# Nanobody substitutions against a YdhG-like domain-containing protein

Target, a YdhG-like domain-containing protein: MLRPFDNYFDRLNEPVKGCLLALKDFISGFDDAITQEWKYSMPFFYHKGKMLCYFHIHKKTGEPYIGFVDGGLLDFPELVQEKRARMKILPINPEVDIDLALVGSILKASLDLRK

Starting nanobody, numbered sequentially along the chain: EVQLVESGGGLVQAGGSLRLFCAASGFTSNDYISAWLRQAPGKRREWVADISDGGNAYYADSVKDRFTISRDNAKNTVSLQMNSLKPEDTAIYFCARGFPFVDDDDGGWSGTYAYWGQGTQVTVSS

The two are predicted to dock like this:
């Protein structure tokens, strides 16, 4: 029986599905204390039981993004705030190779906020 | 039943300080973002500060360096220390808890929290 977290990815169409599955594996493996959580009908990643980031699909464009809960405290030009108060997103283009070095840098900066 | 109750509002002179408290009851976990928002007369409600379940705080530019949000999970409270108050800080202050999910992916801010208090009045006289 698949968890709702797992079912989320099974319902996606390519190329978004493969892209988000790769990101899921990368984020989940980034630190031993990262756990997968199903919240607000979206896949979340927690670190030591606290919210770290999540996946969502942009309604207007259908394009995926990674939301960073503490994004407002990070200084990366690739992160987009728009009208968000504290959170920032990293838009993901599923038609090109994922910049895992960038994703890893943002994850590290997010974890460093927790000490 | 889930409840948020604000306290600590009142009348204060410009340059003064107040501390607001938000007492929560009926919550079964602490994995929420907790926030303070405010609404001045004739204006839209605006976000003031929030604190993640990990304790990381973030502030609106208009209150940065003057306000401090903190949470006490043992007492199930969130507080807002407000220093160097200005007449522009006059508003009803609301505490809220949840996830500020943005439903409008074109950058719209819907800012909807699942749980809200009734608010406490802060009045800053000149």
């Amino acid at each position: 029986m698949l968890r709702p977290f797992d079912n989320y990815f099974d319902r996606l169409n390519e190329p978004v599905k493969g892209c988000l599955l790769a990101l899921k594996d990368f984020i989940s493996g980034f630190d031993d204390a990262i756990t997968q959580e199903w919240k607000y009908s979206m896949p979340f990643f927690y670190h030591k039981g606290k919210m770290l980031c999540y996946f969502h699909i942009h309604k207007k464009t259908g394009e995926p993004y990674i939301g960073f809960v503490d994004g407002g405290l990070l200084d990366f030009p690739e992160l987009v705030q728009e009208k968000r108060a504290r959170m920032k997103i990293l838009p993901i283009n599923p038609e090109v190779d994922i910049d895992l070095a960038l994703v890893g840098s943002i994850l590290k900066a997010s974890l460093d906020l927790r000490k | 039943e889930v409840q948020l109750v604000e306290s600590g509002g009142g009348l204060v002179q410009a340059g003064g300080s107040l501390r607001l408290f938000c007492a929560a009851s009926g919550f079964t976990s602490n994995d929420y973002i907790s926030a303070w928002l405010r609404q001045a007369p004739g204006k839209r409600r605006e976000w003031v500060a929030d604190i993640s379940d990990g304790g990381n705080a973030y502030y609106a530019d208009s209150v940065k360096d003057r306000f401090t949000i903190s949470r006490d999970n043992a007492k199930n409270t969130v507080s807002l220390q407000m220093n160097s108050l200005k007449p522009e800080d006059t508003a009803i202050y609301f505490c809220a808890r949840g996830f500020p999910f943005v439903d409008d992916d074109d950058g719209g801010w819907s800012g909807t929290y699942a749980y809200w208090g009734q608010g406490t009045q802060v009045t800053v006289s000149s």

All structures and binding changes described here were predicted computationally rather than measured.

## F101Y and G107K

F101Y with G107K versus the starting nanobody: a large advantage to the candidate in predicted binding. In CDR3, Y101 lay against target M42 and H56, as F101 had. G107 had grazed target E82 and K83, whereas K107 found no stable partner. Elsewhere, binder I33 gained contact with target R86. These modest changes did not explain the size of the gain, and neither substitution could be credited alone. Both entered the baseline.

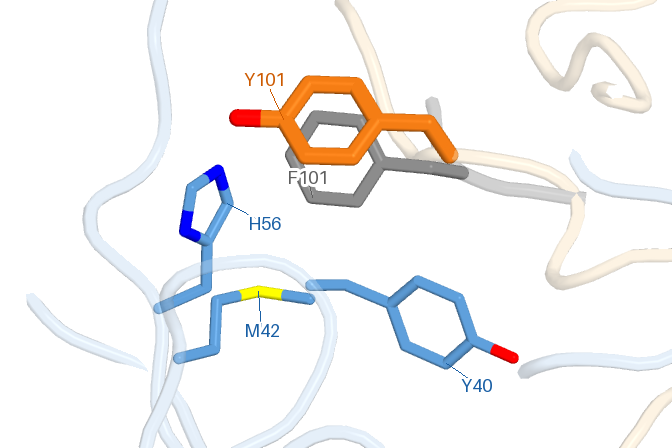
F101Y beside target Y40, M42 and H56, with the old side chain gray, the new one orange and target residues blue. Here and below, any dashes link polar atoms that lie close in one sampled model; the text counts only contacts that most of the models share.

## D53S and N56H

Our calculations indicated that D53S with N56H strongly disfavored complex formation. In CDR2, D53 had rested against target K50 and M51 and hydrogen-bonded to the M51 backbone; serine kept none of this. N56 had touched target L73 and hydrogen-bonded to D70 and the R86 backbone, while histidine met only target K50. The binder shifted, plausibly because those polar anchors were gone. The baseline was retained.

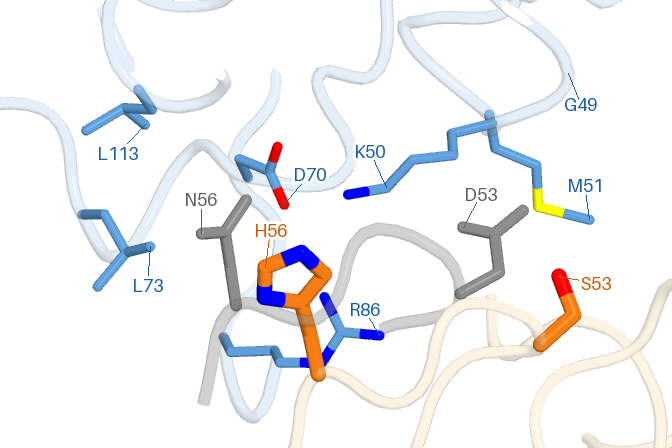
D53S and N56H near target K50, M51, D70, L73 and R86.

## F99M

With F99M, the binder was expected to bind far less tightly. F99 in CDR3 had sat among target Y40, M42, F44, M51, Y54 and M87. The candidate could not be placed reliably on the target, suggesting that a flexible methionine was a poor replacement for the flat ring in this hydrophobic patch. F99 stayed.

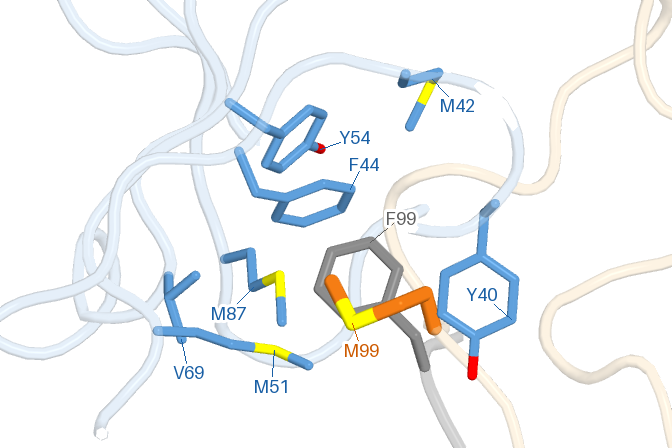
F99M among target Y40, F44, M51, Y54 and M87.

## T112L

Predicted affinity after T112L stood above that of the baseline. Neither side chain at this CDR3 position made lasting contact with the target. Elsewhere, binder D31 gained packing against target K39, and binder V102 gained a backbone hydrogen bond to target R84. The benefit may have been indirect, through the shape of the loop. L112 was carried forward.

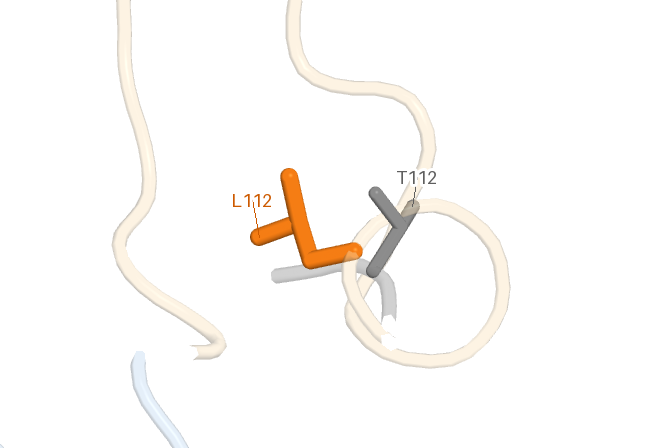
T112L, with no target residue close enough to draw.

## S52D

S52D yielded a looser binder in the predictions. S52 in CDR2 had hydrogen-bonded to target D70, whereas aspartate only brushed target M51. Repulsion between the two carboxylates may have caused the accompanying shift of the binder. New contacts, including a salt bridge from binder D53 to target K39, evidently did not make up for binder D31 losing target Y46 and binder I33 losing target R86. The substitution was dropped.

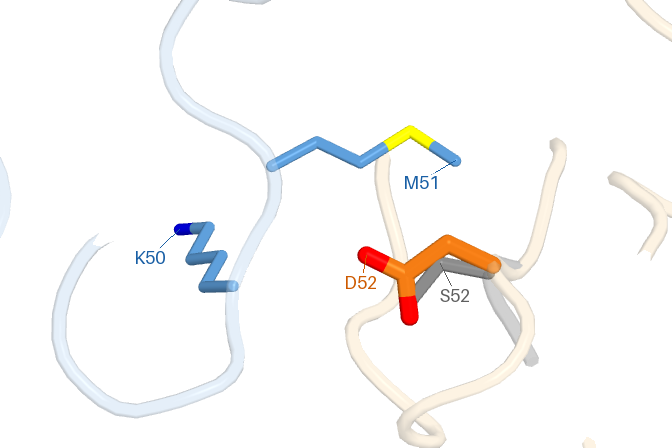
S52D near target K50 and M51, with the old binder laid onto the new pose.

## S52D and Y101F

With S52D and Y101F in place, the modelled binder appeared to underperform the baseline. F101 preserved the packing against target M42 and H56, but position 52 again lost its hydrogen bond to target D70, and the binder shifted. S52D alone had given a similar result, so no separate cost of Y101F was evident. Neither was kept.

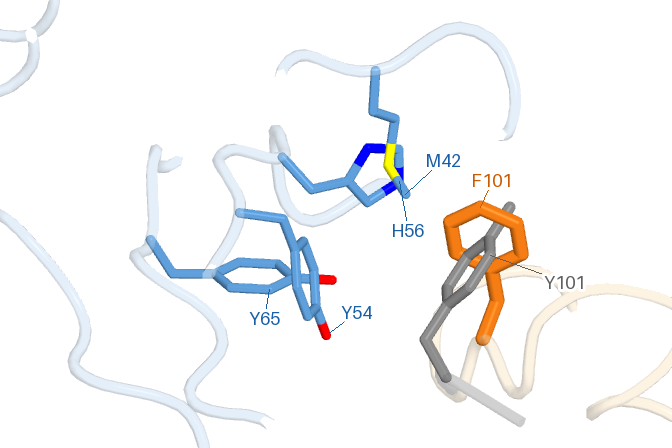
Y101F near target M42, Y54, H56 and Y65.

## Y58M and A114D

Y58M with A114D versus the baseline: advantage to the candidate in computed binding. In CDR2, M58 kept the tyrosine's contacts with target G72, L73 and R86, though not A85. In CDR3, D114 packed against and hydrogen-bonded to target Y40, where alanine had had no steady partner. Binder D103 also replaced V102 against target R84, coming close to the like-charged target E82. The new bond to Y40 was a plausible contributor, although the substitutions were not separated. Both joined the baseline.

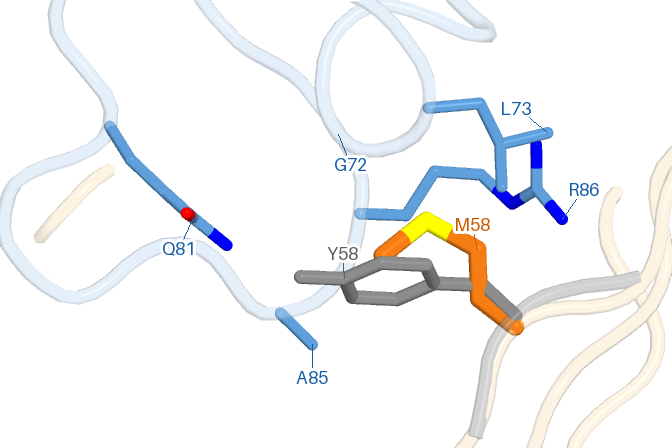
Y58M beside target G72, L73, A85 and R86.

## S52K

Our calculations indicated that S52K strongly disfavored complex formation. Serine had hydrogen-bonded to target D70; with lysine, no dependable binding arrangement emerged. Since both aspartate and lysine fared worse, this position probably needed a small, neutral side chain more than a complementary charge. S52 remained.

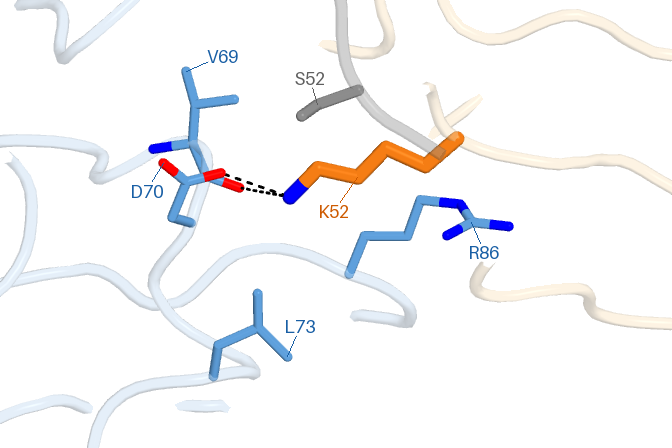
S52K near target V69, D70, L73 and R86.

## F99P and Y101F

With F99P and Y101F, the binder was expected to bind much less tightly. Proline touched only target Y40, giving up F44, M51, Y54, V69 and M87. Binder P100 and F101 took over part of that patch, but position 101 lost target M42 and H56 and its backbone hydrogen bond to target R84. The rearranged loop apparently could not compensate for the missing ring, and the candidate was set aside.

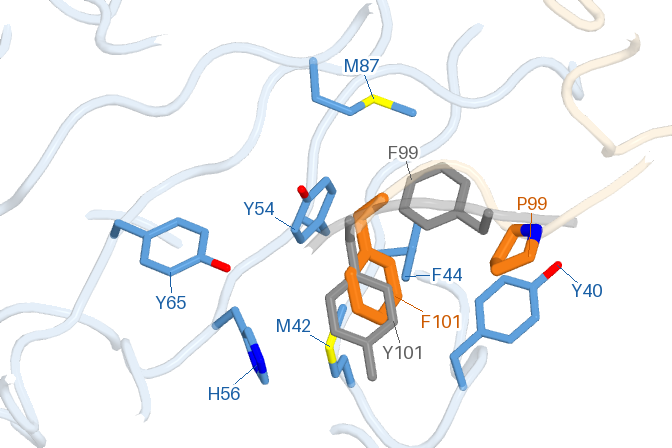
F99P and Y101F among target Y40, M42, F44, Y54 and M87.

## Y101F and D114S

Computed affinity after Y101F and D114S stood below that of the baseline. F101 still met target M42 and H56, but lost target Y54 and the backbone hydrogen bond to target R84, which binder V102 now bonded to instead. S114 lost the aspartate's hold on target Y40. Either substitution could have been responsible, and neither was adopted.

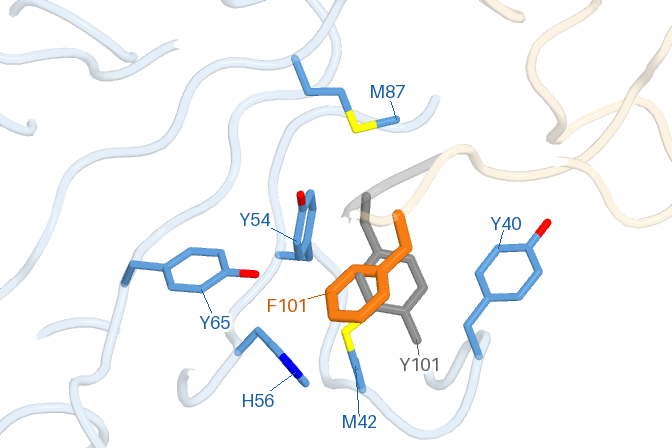
Y101F near target Y40, M42, Y54 and H56.

## Y32M

Y32M yielded a binder predicted to be equivalent to the baseline. This CDR1 tyrosine had only skimmed target M51, and methionine made similarly faint contact with target K39, Y40 and M51. The position seemed to contribute little, and Y32 stayed.

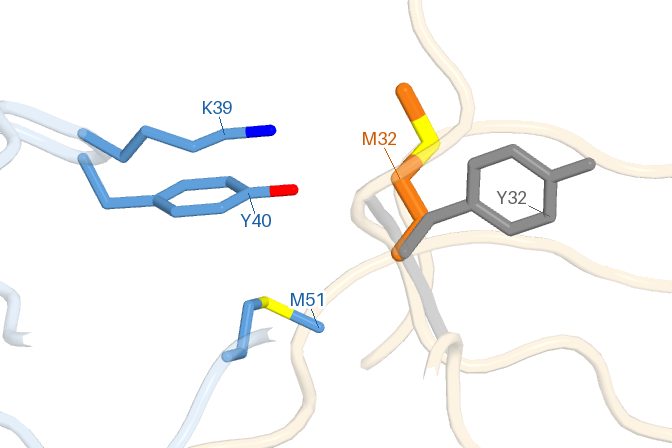
Y32M near target K39, Y40 and M51.

## D53G and D103E

With D53G and D103E in place, the modelled binder appeared to fall far short of the baseline. Glycine lost the packing and hydrogen bond to target M51 and scarcely reached target K50. E103 remained near the negative charge of target E82 but no longer packed against it or target R84. A second large loss on replacing D53 pointed to that residue, although it was never changed alone. The baseline stood.

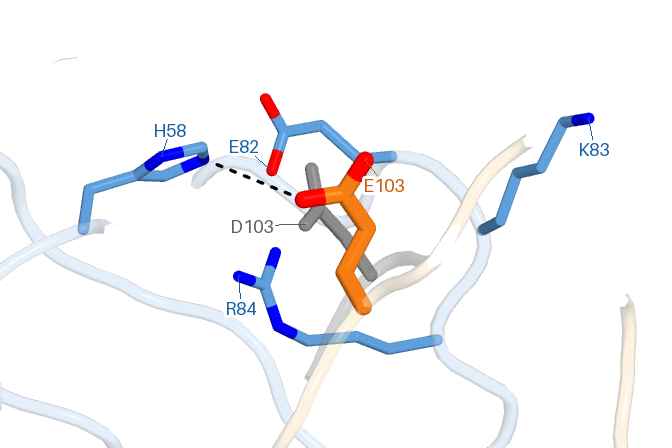
D103E near target H58, E82, K83 and R84.

## D103S and D105Y

D103S with D105Y versus the baseline: a tie in predicted binding. In CDR3, S103 exchanged packing against target E82 and R84 for a hydrogen bond to the target K83 backbone, and removed the like-charge pairing with E82. Y105 still leaned on target K83 but lost the salt bridge to it. Gains and losses may have cancelled, and neither substitution was carried forward.

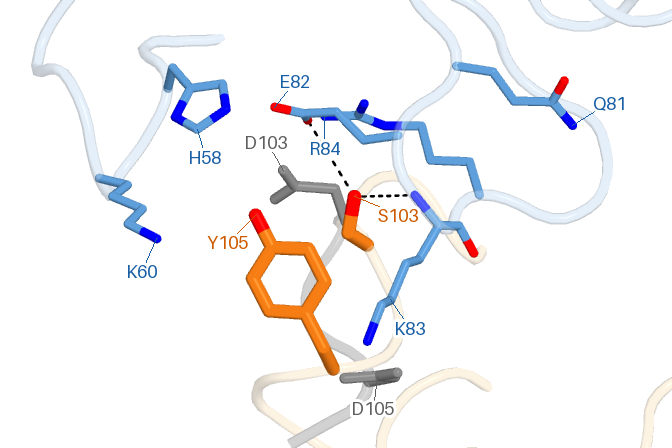
D103S and D105Y near target E82, K83 and R84.

## D31G and F99Y

Our calculations indicated that D31G with F99Y heavily disfavored complex formation. No reliable placement of the candidate was found. Glycine removed the CDR1 side chain that had formed a salt bridge with target K39 and a hydrogen bond to target Y46. Tyrosine added a hydroxyl to a ring in largely nonpolar surroundings. Either could have been costly, and both were discarded.

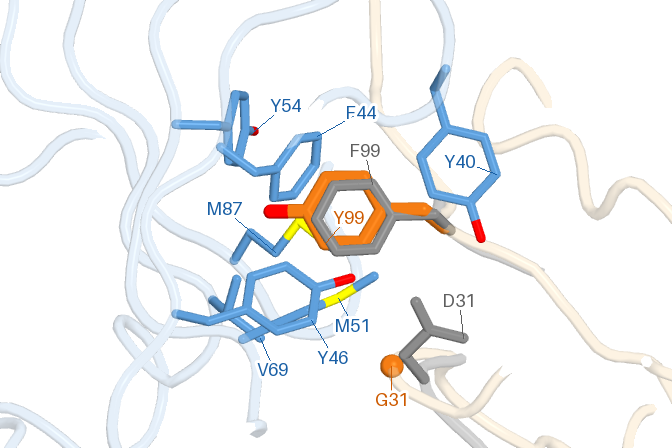
D31G and F99Y near target Y40, F44, Y46, M51 and Y54.

## I33F and G54R

With I33F and G54R, the binder was expected to bind far more weakly. In CDR1, F33 kept the isoleucine's contacts with target M51, R86 and M87 and added V69. In CDR2, where glycine had merely grazed target K50, R54 packed against it and formed a salt bridge with target D70 and a backbone hydrogen bond to target R114. However, binder D31 lost contacts with target K39, and binder Y101 left target H56. The added bulk may have unsettled these existing anchors. The baseline was unchanged.

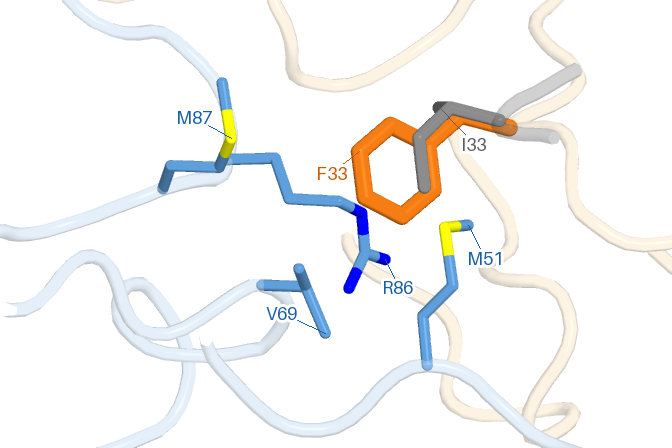
I33F beside target M51, V69, R86 and M87.

## P100W and Y101F

Predicted affinity after P100W and Y101F stood below that of the baseline. P100 in CDR3 had rested on target M87, whereas tryptophan met target R84. F101 kept target M42 and gained Y40, but lost Y54, H56 and the backbone hydrogen bond to R84. Removing proline may have altered how the loop presented its aromatic rings. Neither substitution was kept.

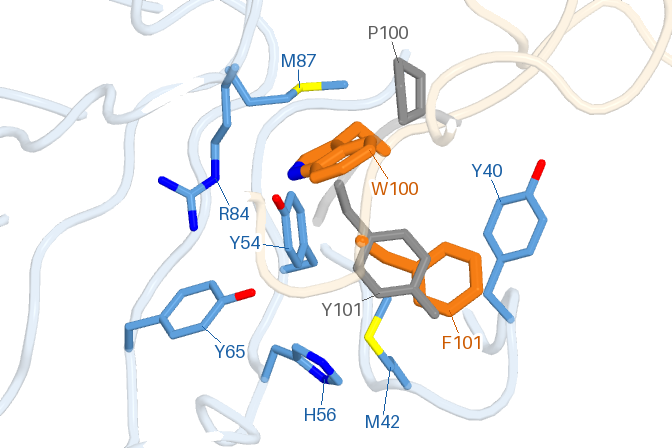
P100W and Y101F near target Y40, M42, H56, R84 and M87.

## A57D

A57D yielded a binder computed to match the baseline. Both side chains at this CDR2 position only brushed target L73 and R86, and aspartate formed no salt bridge with the arginine. A57 was retained.

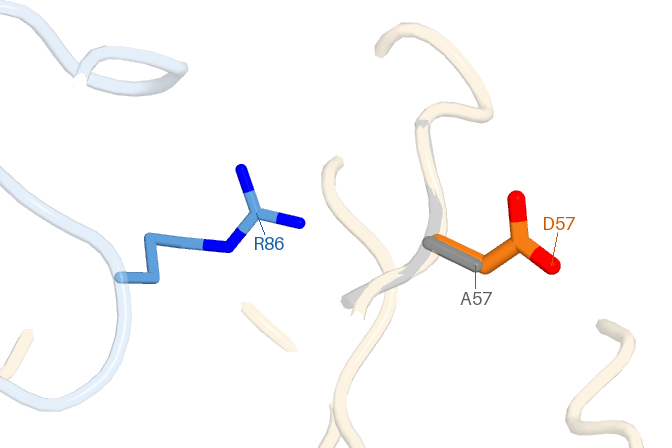
A57D beside target R86.

## The final design and what this target wants

The best design carried Y58M, F101Y, G107K, T112L and A114D. It was predicted to bind far better than the starting nanobody, with a confidently modelled interface.

Final nanobody: EVQLVESGGGLVQAGGSLRLFCAASGFTSNDYISAWLRQAPGKRREWVADISDGGNAMYADSVKDRFTISRDNAKNTVSLQMNSLKPEDTAIYFCARGFPYVDDDDKGWSGLYDYWGQGTQVTVSS

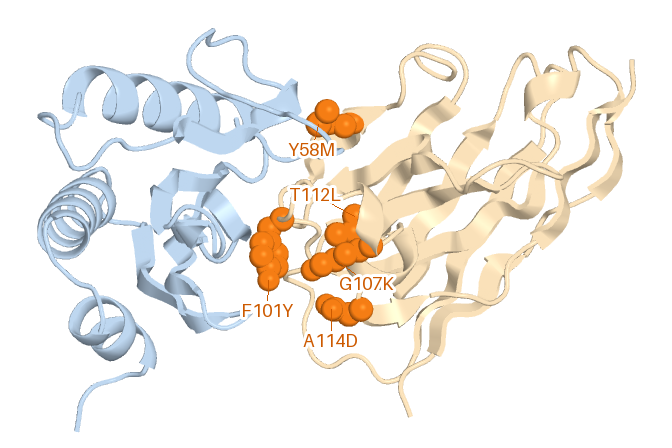
The final complex, with the target pale blue, the binder pale orange and side chains that differ from the start as orange spheres.

The predictions favored an aromatic CDR3 core: phenylalanine at 99 in the patch around target Y40, F44, Y54 and M87, proline at 100, and tyrosine at 101 against target M42 and H56. The preference for Y101 rested only on paired substitutions, as did those for M58 against target G72 and L73 and for D114 at target Y40. Leucine at 112 helped without steady target contact.

Around that core, they favored short polar side chains on the binder: D31 for target K39 and Y46, S52 and N56 for target D70, and D53 for the target M51 backbone. Framework W47 against target A85 and the salt bridge from binder D50 to target R86 were present in the final design but never varied. Binder positions 32 and 57 tolerated the substitutions tried, as did 103 and 105 when changed together.

The predictions argued against a charge at binder position 52, replacing F99, stripping away the polar anchors, or adding bulk at 33 and 54 together, even when that bulk made new contacts.